# A nanobody at the surface of a bacterial nucleosidase

The target is the 5'-methylthioadenosine/S-adenosylhomocysteine nucleosidase of Candidatus Thioglobus, and the binder is a 117-residue nanobody. All structures here are predicted, and the effect of each replacement is deduced from a computed assessment of the interface, not from measurement.

Target sequence: MTKVGIVCAMREEVDKIIATYKLTKIDNHLGYKVYQNNHITLIESNIGKVASTLAATTLINRFNIDRLINIGLAGAINSIPTGSAHFISSVTQHDTFIPFDDYQQDMYQRIDCHVPKHADKAMILTTGDQFITNAVSINNGADMVDMEGFAIAYVANRYDIPITLIKGISDDANHNSKAELFQNLEMSMDQTIALLKTILD

Starting nanobody: QVQLQESGGGLVQAGGSLRLSCKASGIPFILYVVTWYRQAPGKERELVALIGLHISPSTVDSVKGRFTISRDNVQNTVYLEMNNLKPEDTAVYYCNAERFLLGEEYWGQGTQVTVSS

Predicted complex (target, then binder):
Amino acid sequence: MTKVGIVCAMREEVDKIIATYKLTKIDNHLGYKVYQNNHITLIESNIGKVASTLAATTLINRFNIDRLINIGLAGAINSIPTGSAHFISSVTQHDTFIPFDDYQQDMYQRIDCHVPKHADKAMILTTGDQFITNAVSINNGADMVDMEGFAIAYVANRYDIPITLIKGISDDANHNSKAELFQNLEMSMDQTIALLKTILD
Amino acid sequence: QVQLQESGGGLVQAGGSLRLSCKASGIPFILYVVTWYRQAPGKERELVALIGLHISPSTVDSVKGRFTISRDNVQNTVYLEMNNLKPEDTAVYYCNAERFLLGEEYWGQGTQVTVSS
Repeated sequence: MTKVGIVCAMREEVDKIIATYKLTKIDNHLGYKVYQNNHITLIESNIGKVASTLAATTLINRFNIDRLINIGLAGAINSIPTGSAHFISSVTQHDTFIPFDDYQQDMYQRIDCHVPKHADKAMILTTGDQFITNAVSINNGADMVDMEGFAIAYVANRYDIPITLIKGISDDANHNSKAELFQNLEMSMDQTIALLKTILD
Repeated sequence: QVQLQESGGGLVQAGGSLRLSCKASGIPFILYVVTWYRQAPGKERELVALIGLHISPSTVDSVKGRFTISRDNVQNTVYLEMNNLKPEDTAVYYCNAERFLLGEEYWGQGTQVTVSS
């Protein structure tokens, strides 16, 4: 049976997944909240690239996983309906600038993500360490913005483990985005979990 | 040994109907995303319809309202009901079964559908 690792940043997102898959907290000495059933291991990473990089690396090195999934909420850069959920075809960053040719190839890459054939339209995600309230400032061709996806995909790519990203739209990445995120969290996570079910059984 | 066996193809006049079947042995179809593809001469293979666990049956726009995909779990068989057939539906139709996270994928041998005007 394939062992699936899930990285998820926010407690509010994690709670929905725990309930859906009947995950139980496991005692560990890693300093993380980790939840399991027979074939899923979920780690609660906290927000941002640093936190999610460390959590994903810990998950891969301390648990036996064959596939990595990042699931969570994102802001829309383009006109994507709030409450919709999407697989991600590729992920990049918008807040990295390294003007040294020999030192930047990995950090500017677009990382291709594993997308099922039943995905309706896969989206381009961009990741950065600031919660975006002005999507106009992002001009790299991405459809959606988050704070974790690239970091987790980077780790998966580093370890040659397949990565799938599933993101639900909770806000329009505008000046009201903080309030919108929490207002729409339950609806958007429900749709995001519906997509997760199409690949998990 | 896993096998997907398509049947039900043939020659039919425009406006007619056919029912394609894909019977699986060696795997339980209920655990798989099952897809019908078709390939016309000189064209690339295209997705026509799919069905799976937690996935509503769906068809591409060009056949919407004319084709219906369904599954019989007892017979371990997936069907494609094709109504109001048109000459542009002429192709070899292939059955595909996949489990995304396992990397398992199986193909049938194909069945010819020919729609005469």

Residues are numbered sequentially along each chain, without an antibody numbering scheme. The site includes the target loop H114, V115, P116, K117 and H118, the helical residues K197, T198 and I199, and the terminal L200 and D201. Strand residues V4, R67, I69 and T164 lie nearby, as does T2. Each mutant is made from, and compared with, the best design so far, called the parent.

## 1. F100G

The binder's F100, in CDR3, rests against target H114, V115, P116 and I199. Replaced by glycine, it gives a mutant that underperforms in silico and has no reliable docked position. Removing the side chain probably leaves this largely nonpolar patch uncovered and makes the loop more flexible. The parent stays.

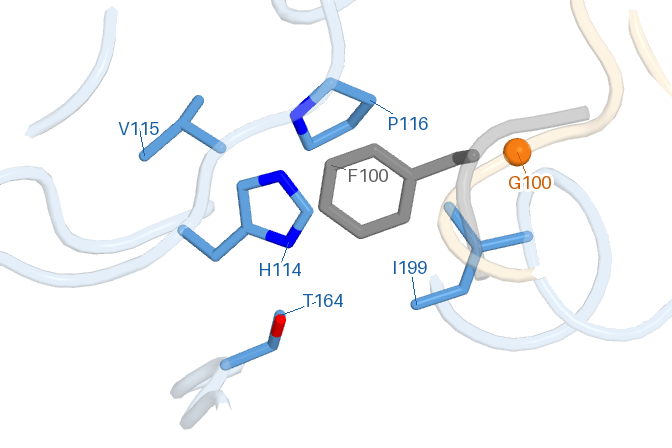
F100G laid onto the parent's pose near H114, V115, P116, T164 and I199, with the old side chain gray, the new residue orange and the target blue. In every panel, a dashed line is a polar contact in that particular model; the text counts only contacts that most of the models share.

## 2. T35H and L50F

In the binder, T35 of CDR1 only grazes target K117, while L50 of CDR2 lies against target H118. With T35H and L50F together, the mutant outperforms the parent in silico and takes its place.

H35 reaches both K117 and H118, and F50 keeps the contact with H118. Elsewhere on the binder, V33 now meets H118, and Y37 and N96 settle against K117, although the N96 hydrogen bond and E98 salt bridge to that lysine disappear. The larger rings plausibly enclose the target loop more fully, but neither replacement can be credited alone.

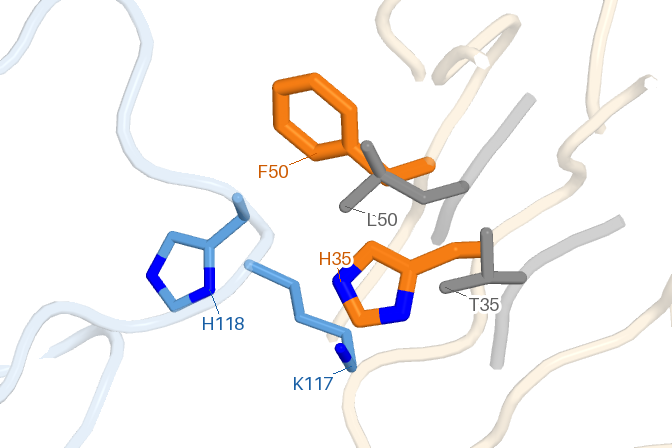
T35H and L50F beside target K117 and H118.

## 3. F100V

In the new parent, the binder's F100 touches target T164 as well as H114, V115, P116 and I199. F100V underperforms in silico by a wide margin, and the prediction cannot place it with confidence. Valine is hydrophobic, but its short, branched side chain may not reach across the patch. Phenylalanine is retained.

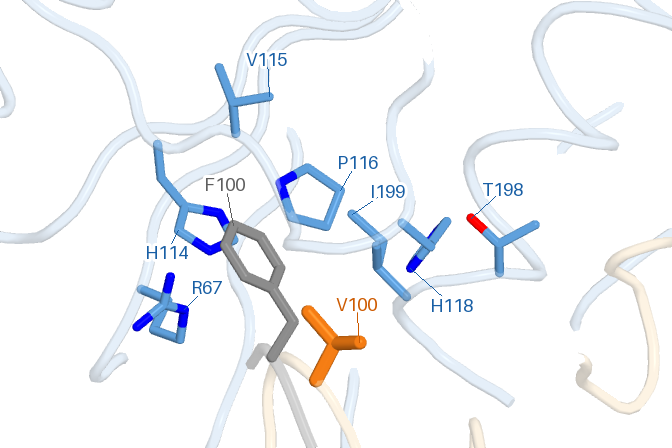
F100V with target R67, H114, V115, P116, H118, T198 and I199.

## 4. F100Y

F100Y adds a hydroxyl to the binder ring that sits between the target's H114–P116 stretch, T164 and I199. The mutant severely underperforms in silico, yields no dependable complex and is discarded. An aromatic ring is evidently not sufficient: the hydroxyl may lack either room or a hydrogen-bonding partner.

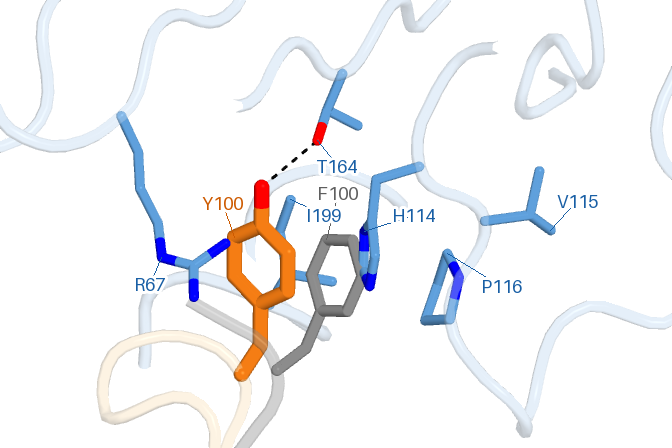
F100Y with target R67, H114, V115, P116, T164 and I199.

## 5. V33I and F100K

V33I enlarges a CDR1 residue that touches target H118, and F100K puts a charge in place of the ring contacting target H114–P116, T164 and I199. In silico the pair greatly underperforms the parent, which is kept. No credible pose emerges. Burying lysine in a nonpolar patch would be costly, but the effect of V33I cannot be separated from it.

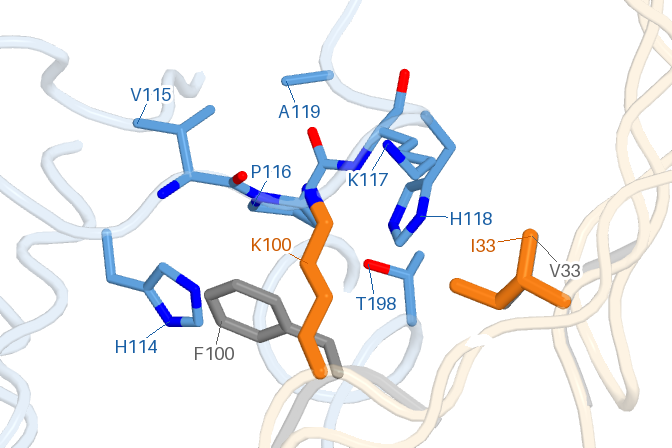
V33I and F100K laid onto the parent's pose, with target H114–A119 and T198.

## 6. L102Q

The binder's L102, in CDR3, leans on target T2. The L102Q mutant outperforms in silico and becomes the parent.

Q102 merely brushes target T2 and R67, while the binder's H54 gains a hydrogen bond to target D201. A polar amide may suit this peripheral position better than leucine does. The glutamine's own contacts explain little, so the benefit could come from a small shift of the whole binder.

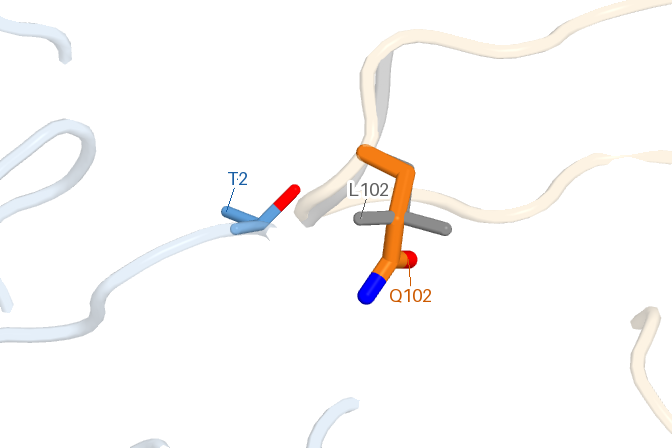
L102Q beside target T2.

## 7. F100L

F100L exchanges the binder's ring, still against target H114–P116, T164 and I199, for a large aliphatic side chain. The result underperforms heavily in silico, with no trustworthy binding mode, and the parent is unchanged. Leucine may cover the patch less completely, an inference limited to this parent.

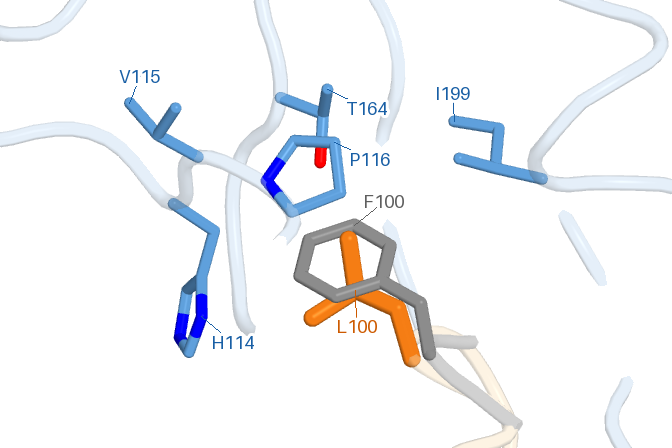
F100L with target H114, V115, P116, T164 and I199.

## 8. F100I and Q102R

Two CDR3 replacements come together: F100I, at the target patch formed by H114–P116, T164 and I199, and Q102R, where glutamine skims target T2 and R67. This mutant markedly underperforms in silico and is dropped. Its placement is uncertain. Isoleucine may fit the patch poorly, or the new arginine may be repelled by R67; the pair does not distinguish these explanations.

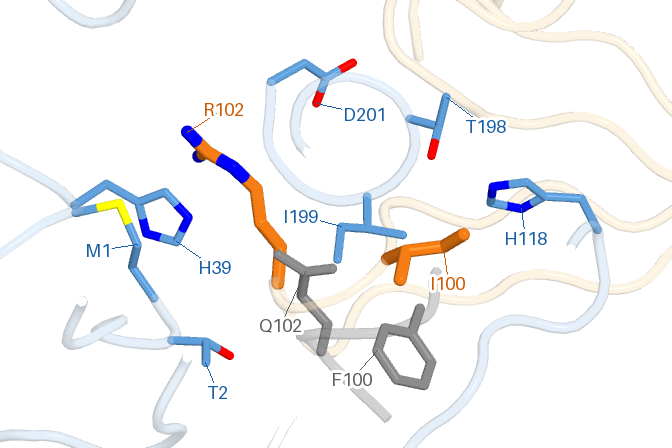
F100I and Q102R with target M1, T2, H39, H118, T198, I199 and D201.

## 9. F50N

The binder's F50 lies against the imidazole-bearing H118 of the target. With F50N, the mutant underperforms drastically in silico and no longer docks convincingly. Both leucine and phenylalanine have supported this contact, which suggests that it needs nonpolar bulk that a small amide cannot supply. F50 remains.

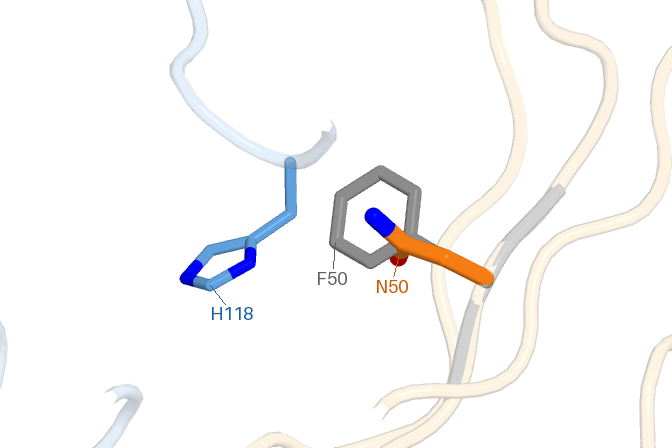
F50N laid onto the parent's pose beside target H118.

## 10. E105Q

In the parent, E105 of CDR3 touches target K117 and forms a salt bridge with it. E105Q keeps nearly the same shape while removing the charge. It underperforms in silico by a large margin, lacks a well-defined pose and is set aside. Because so little else changes, the lost attraction to the lysine is the likely cause.

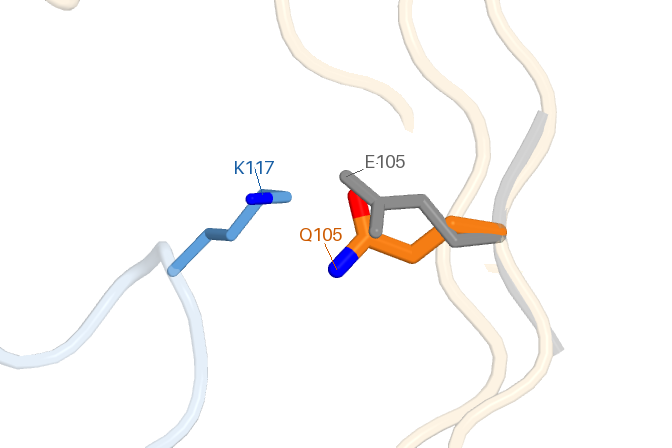
E105Q laid onto the parent's pose beside target K117.

## 11. L101N

The binder's L101, in CDR3, nestles among target R67, I69, I199 and L200, and a backbone hydrogen bond links it to R67. L101N strongly underperforms in silico, leaving the complex unresolved and the parent in place. Asparagine has the same backbone groups, so the probable fault lies in offering a polar side chain to isoleucine and leucine neighbors.

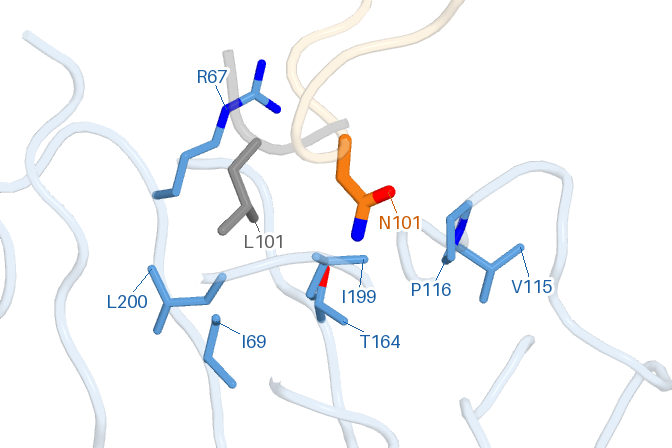
L101N laid onto the parent's pose, with target R67, I69, V115, P116, T164, I199 and L200.

## 12. E105D

E105D shortens by one methylene the binder acid that lies along target K117 and pairs with its charge. The mutant outperforms in silico and is carried forward as the parent.

D105 preserves the salt bridge while giving up the side-chain packing. The binder's E98 regains its own salt bridge to K117, and L53 comes against target D201 as the H54 hydrogen bond to that residue is lost. The shorter side chain may let both acids engage the lysine. Together with E105Q, this suggests that charge matters more here than length.

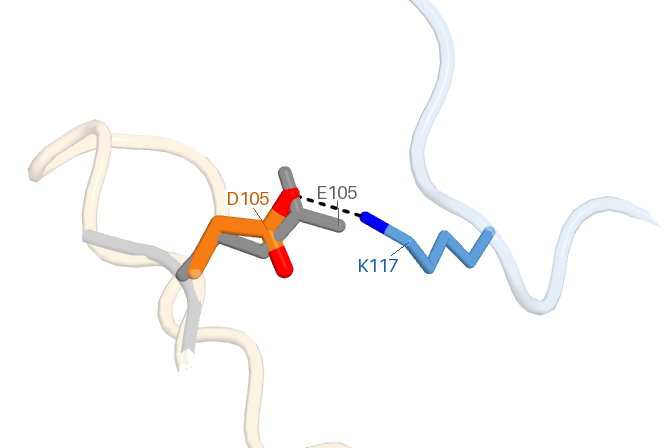
E105D beside target K117.

## 13. F100L

F100L is now made in the parent carrying D105, where the binder's F100 contacts target H114–P116, T164 and I199 and has a backbone hydrogen bond to R67. The mutant roughly matches the parent in silico, and phenylalanine is kept.

L100 holds the hydrogen bond and the packing except at T164, and the binder's W107 gains a contact with target K117. The same replacement fared far worse with E105. Firmer pairing at K117 may make a smaller side chain tolerable, though the contacts do not establish this. An aromatic ring is thus not essential in every background.

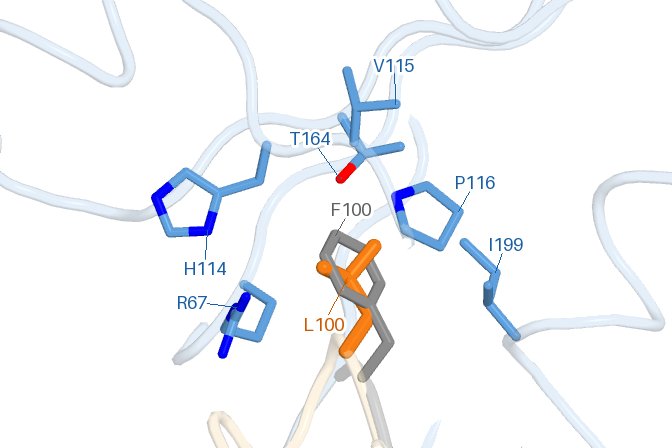
F100L with target R67, H114, V115, P116, T164 and I199.

## 14. E98Y

The binder's E98, in CDR3, lies against target K117, forming a salt bridge with its side chain and a hydrogen bond with its backbone. In silico, E98Y underperforms substantially and is not adopted.

Y98 keeps the backbone hydrogen bond and touches both P116 and K117, but cannot form the salt bridge. The binder's Y37 and N96 also lose K117, and L53 loses D201. An earlier parent improved despite losing this salt bridge, so the bulky ring may add to the harm by displacing its neighbors.

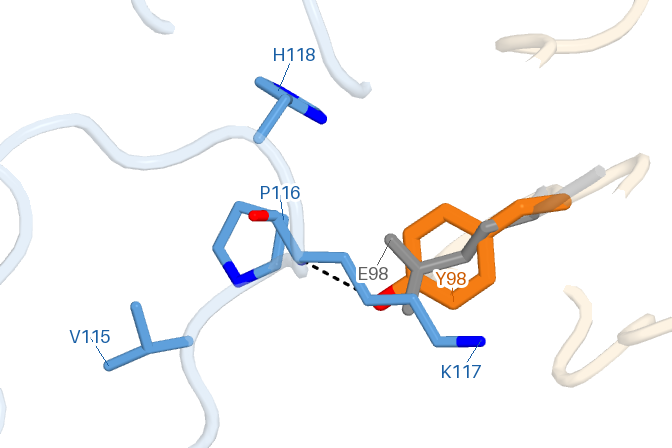
E98Y with target V115, P116, K117 and H118.

## 15. F50I and F100A

F50I replaces the binder ring facing target H118, and F100A trims the one facing target H114–P116, T164 and I199. The double mutant underperforms sharply in silico, with no convincing arrangement of the two chains, and the parent stands. Alanine probably leaves the patch bare, as glycine would, but the share due to F50I is unknown.

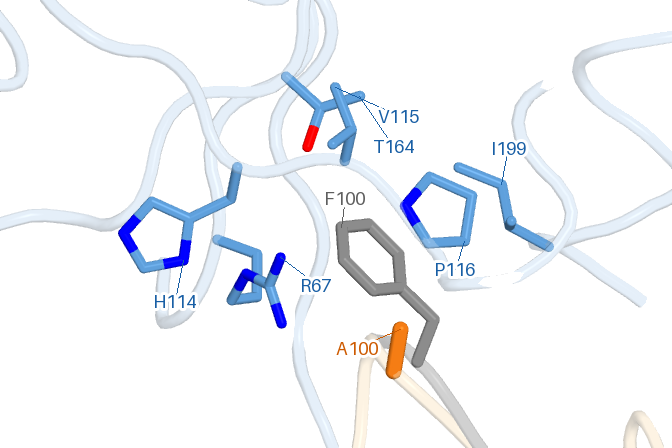
F100A laid onto the parent's pose, with target R67, H114, V115, P116, T164 and I199.

## The resulting design

The best design is mutant 12, which carries T35H, L50F, L102Q and E105D. It far outperforms the starting nanobody in silico, although its predicted interface is only moderately confident.

Final nanobody: QVQLQESGGGLVQAGGSLRLSCKASGIPFILYVVHWYRQAPGKERELVAFIGLHISPSTVDSVKGRFTISRDNVQNTVYLEMNNLKPEDTAVYYCNAERFLQGEDYWGQGTQVTVSS

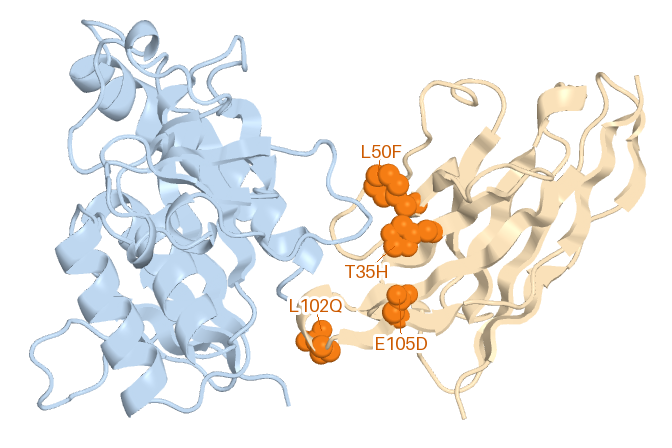
The final complex, with the target pale blue, the binder pale orange and the side chains that differ from the start as orange spheres.

## What the predictions favor

The predictions favor large nonpolar side chains at binder positions 100 and 101. Phenylalanine is the most dependable choice at 100, covering target H114–P116, T164 and I199, with leucine equivalent in only one background. L101 fits against target I69, I199 and L200, and both binder backbones hydrogen-bond to target R67.

Target K117 is best met by acids, E98 and the shorter D105, with binder H35, Y37 and N96 around it. Target H118 is covered by binder V33, F50 and I55, the gain from F50 being seen only together with H35. Binder L53, H54 and I55 meet target D201, K197 and T198, but were never varied. At the edge, glutamine is preferred to leucine at binder position 102.

The computed results argue against glycine, valine or tyrosine at 100, asparagine at 50 or 101, tyrosine at 98, and loss of the negative charge at 105.